# Side-chain swaps in a nanobody against a PAAR repeat-containing protein

A methionine stands out at this site on the target, a PAAR repeat-containing protein from Pseudomonadota. It sits on a strand and offers a flexible, nonpolar side chain to both the framework and CDR2 of the binder, a 123-residue nanobody.

Target sequence: MKSVVRLGDTTDHGGSVIESIPHTNLNGKPMAGKGNLVMCPLCKGPFPIVEGSSTYSVNGVAVALDGMKTACGASLIASGSRASVHR

Starting binder: QVQLQESGGGLVQAGGSLRLSCTTSGRTSSLIAISWFRQAPGEEREFVGAISLRNGIADYADSVKGRFTISRDNAKNTFYLQMNSLKTEDTAVYYCAASDRRNFGSGKPYSYWGQGTQVTVSS

Predicted complex (target, then binder):
Amino acid sequence: MKSVVRLGDTTDHGGSVIESIPHTNLNGKPMAGKGNLVMCPLCKGPFPIVEGSSTYSVNGVAVALDGMKTACGASLIASGSRASVHR
Amino acid sequence: QVQLQESGGGLVQAGGSLRLSCTTSGRTSSLIAISWFRQAPGEEREFVGAISLRNGIADYADSVKGRFTISRDNAKNTFYLQMNSLKTEDTAVYYCAASDRRNFGSGKPYSYWGQGTQVTVSS
Repeated sequence: MKSVVRLGDTTDHGGSVIESIPHTNLNGKPMAGKGNLVMCPLCKGPFPIVEGSSTYSVNGVAVALDGMKTACGASLIASGSRASVHR
Repeated sequence: QVQLQESGGGLVQAGGSLRLSCTTSGRTSSLIAISWFRQAPGEEREFVGAISLRNGIADYADSVKGRFTISRDNAKNTFYLQMNSLKTEDTAVYYCAASDRRNFGSGKPYSYWGQGTQVTVSS
């Protein structure tokens, strides 16, 4: 079982997810999916997420999961599923 | 078929501010991101930041975060790089580049480049 990638999550290239699936919300952040952009400082630019779940789609977009790849070869790092309500 | 034109470069004193513009024209409907780069003499081109055309969210290189801001004016097809608290290290030619959906995903994230605009920060 793998965590869902959300807007603002990072990659193993030090990049970040800058797009998301519209009208989604998972614990305060929208979910990301195949085709959404990741900004990669190592590869110097935006690259799409090129993988997505075969079993989870939202609004016609395959949801991106932890470890899935971007076009520059980076692996997505899901930040986890819950925001803490305690300090 | 897509043209990018930078403007707004010039000479500015350290600590000052400058706003660059990148105006897009042509068949822009397939563009998905606008990025800013800079290149100082004798250096490799450095990523500055980028903005998604679909949602307007931007991200920045660590060297400029907190000082530089990318914004857009959809009515004019224009993107701005607001540069504050400028340092002599910010001296470079600044370029905008566009990512096009039609060429995306092949390891070439940019389809079109502007000609660049010189920014010189004097102490």

Nothing here is measured: structures and outcomes alike are computed predictions. Numbering runs sequentially along each chain, not by an antibody scheme. Every swap is made in the binder, on the current lead.

## Ala50→Val

Honestly, the Ala50→Val mutant looks like a large improvement in predicted binding. Alanine at this CDR2 position touches target Met39, while valine also reaches target Pro46, probably filling spare room between the two nonpolar side chains. This candidate becomes the current lead.

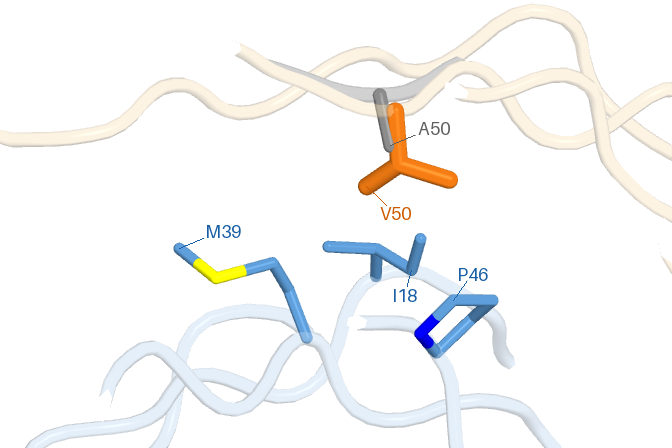
Ala50→Val, with the old side chain in gray, the new one in orange and target Ile18, Met39 and Pro46 in blue. In every panel, a dashed line is a polar contact in that particular model; only those that persist from model to model count as bonds in the text.

## Ser111→Tyr

The Ser111→Tyr variant's modelled binding outperforms the current lead. The CDR3 serine has no stable partner, whereas tyrosine lies against target Pro46, a common pairing of rings. That apparently outweighs the losses: binder Phe104 leaves target Leu37, and binder Tyr110 gives up target Pro46 and a hydrogen bond to the target's Lys44 backbone. The swap is carried forward.

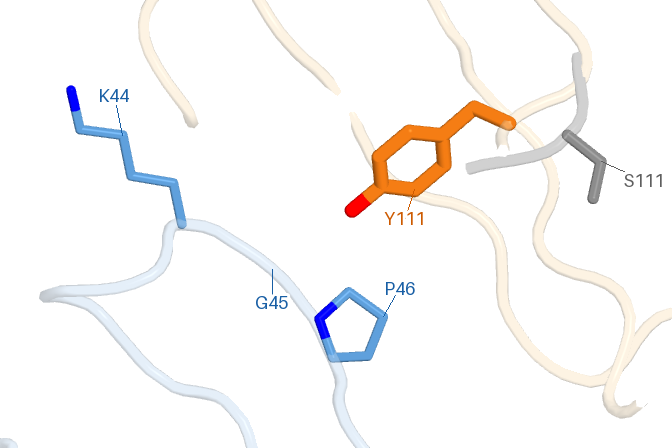
Ser111→Tyr beside target Lys44, Gly45 and Pro46.

## Val50→Ile

Val50→Ile, applied to this binder, yields much looser predicted binding. Isoleucine keeps target Met39 and Pro46 and adds Ile18. However, binder Phe47 loses target Lys44 and Gly45, and binder Ile57 loses target Ile18, suggesting that one extra carbon displaces neighbouring contacts. Valine stays.

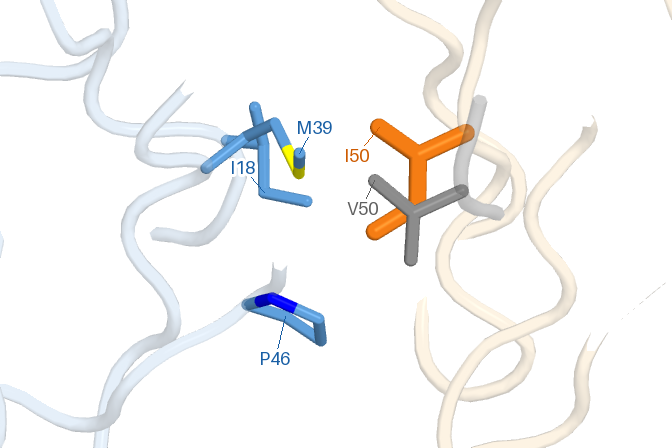
Val50→Ile among target Ile18, Met39 and Pro46.

## Ser52→Tyr

Variant Ser52→Tyr, modelled against the target, shows a large loss in affinity. The CDR2 serine rests against target Glu19 and hydrogen-bonds to it. The tyrosine candidate cannot be placed reliably, so crowding by the ring is only a plausible explanation.

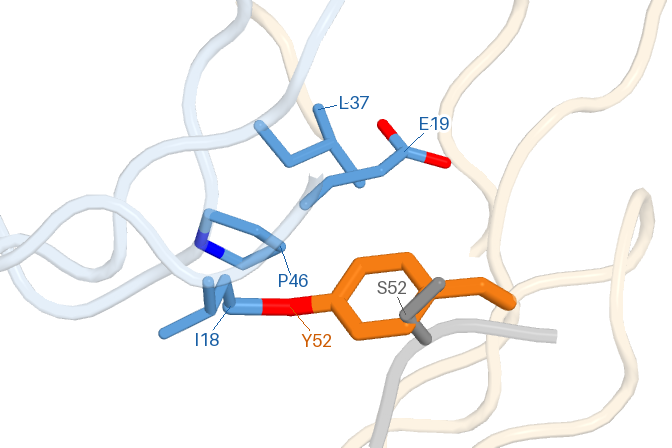
Ser52→Tyr with target Ile18, Glu19, Leu37 and Pro46.

## Gly107→Tyr

The computed outcome of Gly107→Tyr is no real change in binding. This CDR3 glycine only grazes target Phe47, Ala71 and Cys72, and tyrosine merely brushes the first two. The ring seems to find little to hold, and glycine stays.

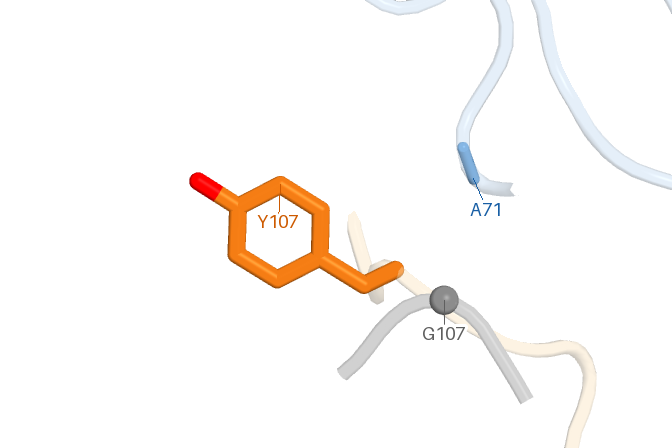
Gly107→Tyr near target Ala71.

## Asn55→Tyr

In terms of predicted binding, Asn55→Tyr makes the binder far inferior to the current lead. The CDR2 asparagine hydrogen-bonds to the backbone of target Ile18; tyrosine instead meets target Leu7 and Pro30 and bonds to Ser20. Binder Val50 and Ser52 pick up target Ile18, but Ser52 loses its hydrogen bond to target Glu19, and binder Arg54 its salt bridge to the same residue. The ring appears to gain its contacts at the loop's expense.

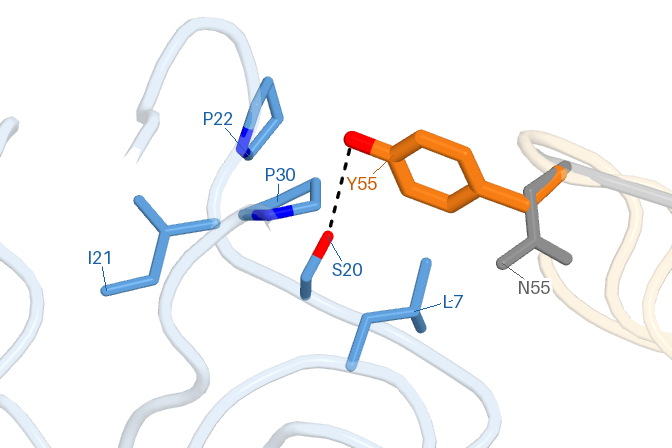
Asn55→Tyr, the old binder laid onto the new pose, with target Leu7, Ser20, Ile21, Pro22 and Pro30.

## Ser52→Arg

The Ser52→Arg mutant looks like a long step backward in the prediction. Arginine could in principle replace serine's hydrogen bond to target Glu19 with a salt bridge, but no dependable arrangement emerges. As with tyrosine, size may be the obstacle.

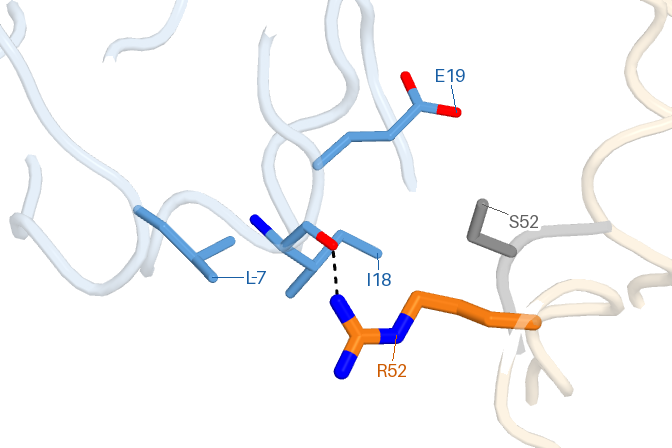
Ser52→Arg with target Leu7, Ile18 and Glu19.

## Lys108→Leu

The Lys108→Leu variant's expected binding parallels the current lead. Neither side chain engages the target consistently from this CDR3 position, which probably explains why removing the charge matters so little. Lysine is retained.

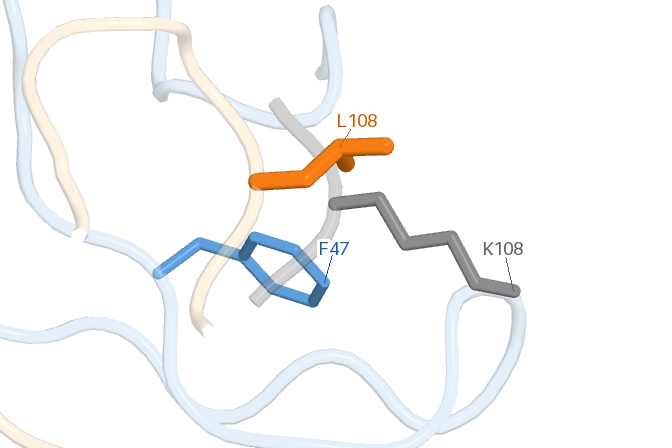
Lys108→Leu shown with target Phe47.

## Ile57→Thr

Applied to the current lead, Ile57→Thr yields a looser binder in the model. The CDR2 isoleucine spans target Leu7 and Ile18, while the shorter, more polar threonine reaches only Ile18. Elsewhere, binder Arg45 gains a backbone hydrogen bond to target Lys44, and binder Phe104 loses target Pro46 and Phe47. Reduced nonpolar packing is the likely cost.

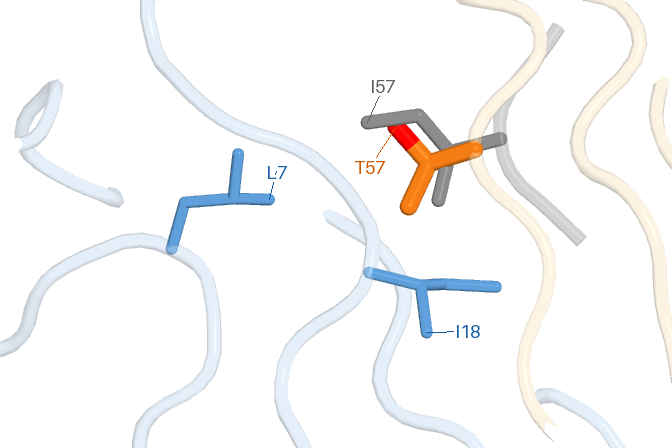
Ile57→Thr beside target Leu7 and Ile18.

## Asn55→Arg

Variant Asn55→Arg, assessed against the target, shows a steep drop in computed affinity. Arginine trades the bond to the backbone of target Ile18 for one to target Ser20. As with tyrosine here, binder Val50 and Ser52 take up target Ile18, and Ser52 loses its hydrogen bond to target Glu19. That shared loss may underlie both results.

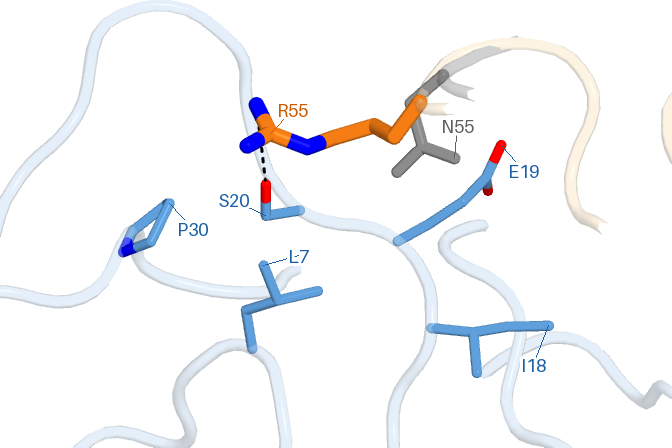
Asn55→Arg with target Leu7, Ile18, Glu19, Ser20 and Pro30.

## Ser52→His

The outcome of Ser52→His is a large predicted loss of binding. Histidine can hydrogen-bond, as serine does to target Glu19, but this candidate's placement is too uncertain to interpret. Polarity alone seems insufficient when the side chain is bulky.

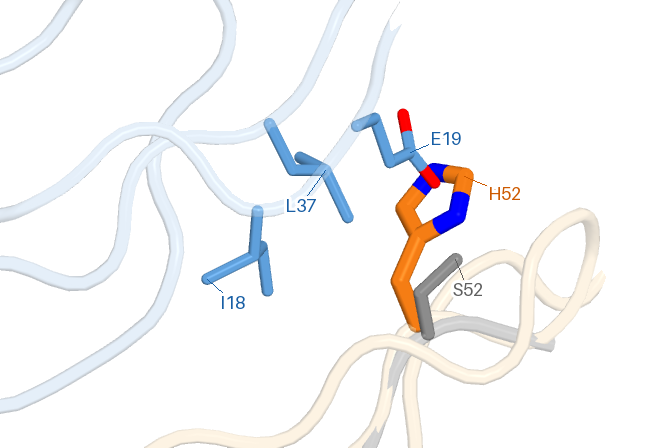
Ser52→His, laid onto the earlier design's pose, with target Ile18, Glu19 and Leu37.

## Gly107→Phe

In terms of modelled binding, Gly107→Phe leaves the binder on par with the current lead. Of glycine's faint contacts, only target Ala71 remains, and target Leu37 passes from binder Ile32 to binder Phe104. A ring again seems to add nothing here, and the swap is not kept.

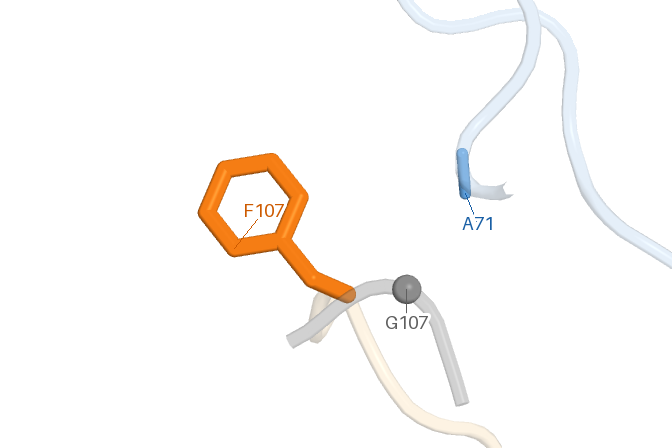
Gly107→Phe near target Ala71.

## Asp59→Leu

Honestly, the Asp59→Leu mutant looks like a major setback for predicted binding. The CDR2 aspartate hydrogen-bonds to target Ser16 and leans on target Met39. Leucine is roughly similar in shape but cannot form that bond, a possible cause that stays tentative without a trustworthy pose.

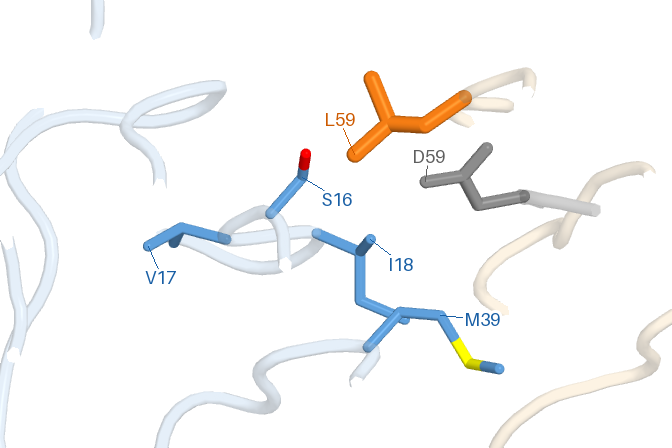
Asp59→Leu with target Ser16, Val17, Ile18 and Met39.

## Val50→Trp

The Val50→Trp variant's computed binding falls far short of the current lead. Valine fits against target Met39 and Pro46, whereas tryptophan gives no convincing complex. A space that seems tight for isoleucine is unlikely to hold an indole ring.

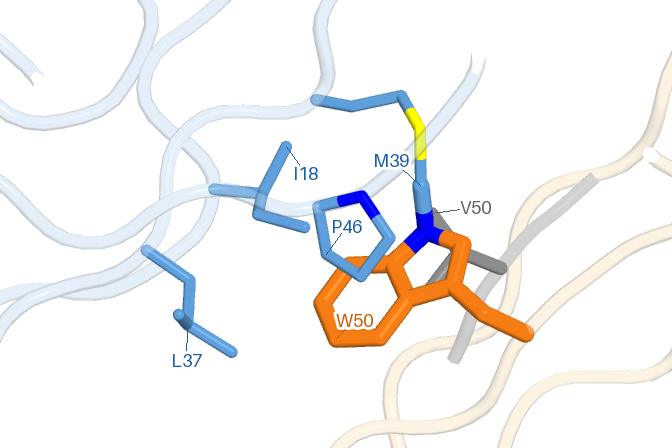
Val50→Trp among target Ile18, Leu37, Met39 and Pro46.

## Asp59→Trp

Asp59→Trp, applied to this binder, is predicted to loosen binding sharply. Tryptophan settles on target Ile18, giving up Met39 and the Ser16 hydrogen bond. Binder Tyr110 gains target Phe47, but binder Phe47, Val50 and Ile57 lose target Lys44, Met39 and Ile18, respectively. Bulk probably compounds the loss of a bond that leucine cannot supply either.

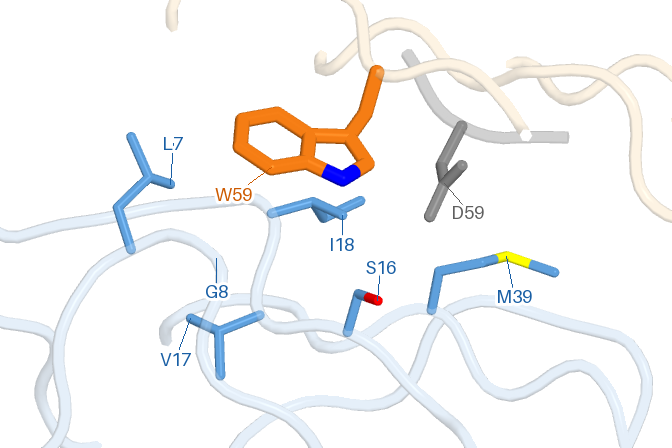
Asp59→Trp with target Leu7, Gly8, Ser16, Val17, Ile18 and Met39.

## Ile32→Phe

Variant Ile32→Phe, modelled against the target, suffers a large loss in affinity. The CDR1 isoleucine touches target Leu37; phenylalanine keeps that contact and adds target Pro46. The contacts do not explain this result.

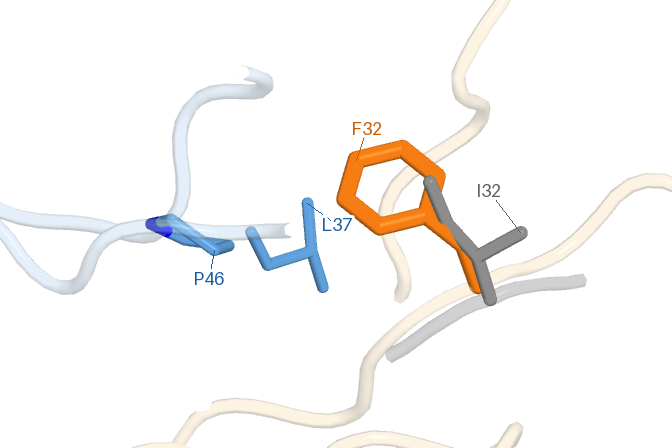
Ile32→Phe beside target Leu37 and Pro46.

## Asn55→Asp

The outcome of Asn55→Asp is a gain in predicted binding. Aspartate exchanges the bond to the backbone of target Ile18 for one to the backbone of Ser20, and lies against Glu19. Binder Arg54 also bonds to the target's Ser20 backbone while losing its Glu19 salt bridge, and binder Phe104 loses target Pro46 and Phe47.

Binder Ser52 adds contact with target Ile18 and, unlike in the tyrosine and arginine candidates at position 55, keeps its bond to target Glu19. A compact acceptor may reach the target's backbone without disturbing that serine. The swap is kept.

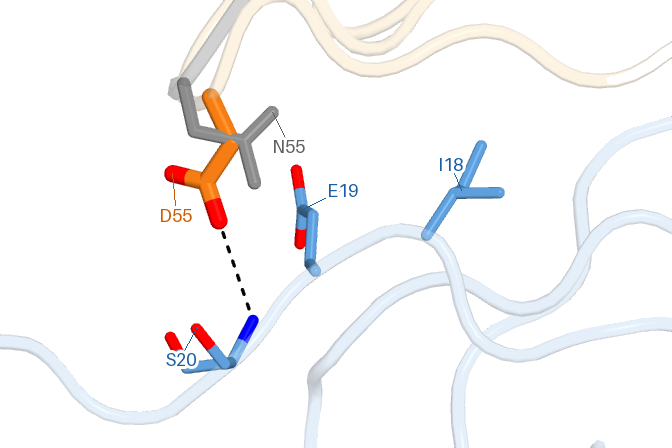
Asn55→Asp with target Ile18, Glu19 and Ser20.

## Ala50→Val/Asn55→Asp/Ser111→Tyr

The best design overall combines these three swaps. It is predicted to bind far better than the start, with a confidently modelled interface.

Final binder: QVQLQESGGGLVQAGGSLRLSCTTSGRTSSLIAISWFRQAPGEEREFVGVISLRDGIADYADSVKGRFTISRDNAKNTFYLQMNSLKTEDTAVYYCAASDRRNFGSGKPYYYWGQGTQVTVSS

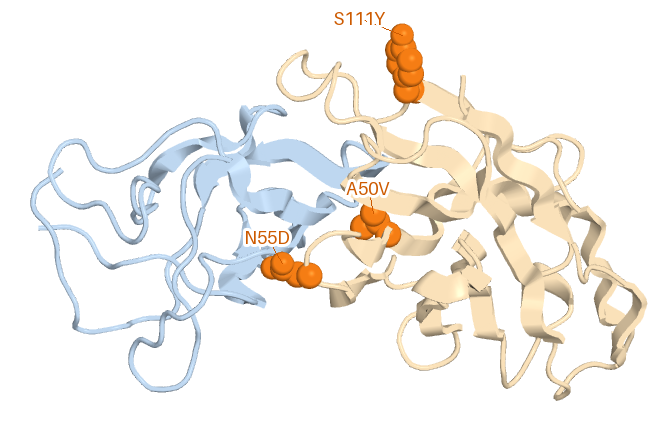
The final complex, with the target pale blue, the binder pale orange and the side chains that differ from the start as orange spheres.

The predictions favor closely sized nonpolar side chains on the target's hydrophobic surface. Against target Met39 and Pro46, binder position 50 prefers valine to both smaller and larger alternatives. Isoleucine beats threonine at 57, over target Leu7 and Ile18, and phenylalanine at 32, beside target Leu37. Tyrosine is favored at 111, although its contact with target Pro46 is not evident in the final model.

Binder Phe37, Phe47, Phe104, Pro109 and Tyr110 together cover the target's Lys44–Pro48 stretch, though no swap tests them. The swaps tried at 107 and 108 bring no predicted benefit.

For the polar contacts of CDR2, the predictions favor short hydrogen-bonding side chains: Ser52 for target Glu19, Asp55 for the backbone of target Ser20, and Asp59 for target Ser16. They argue against bulk at 50, 52 and 55, and against trading the aspartate at 59 for a hydrophobic residue.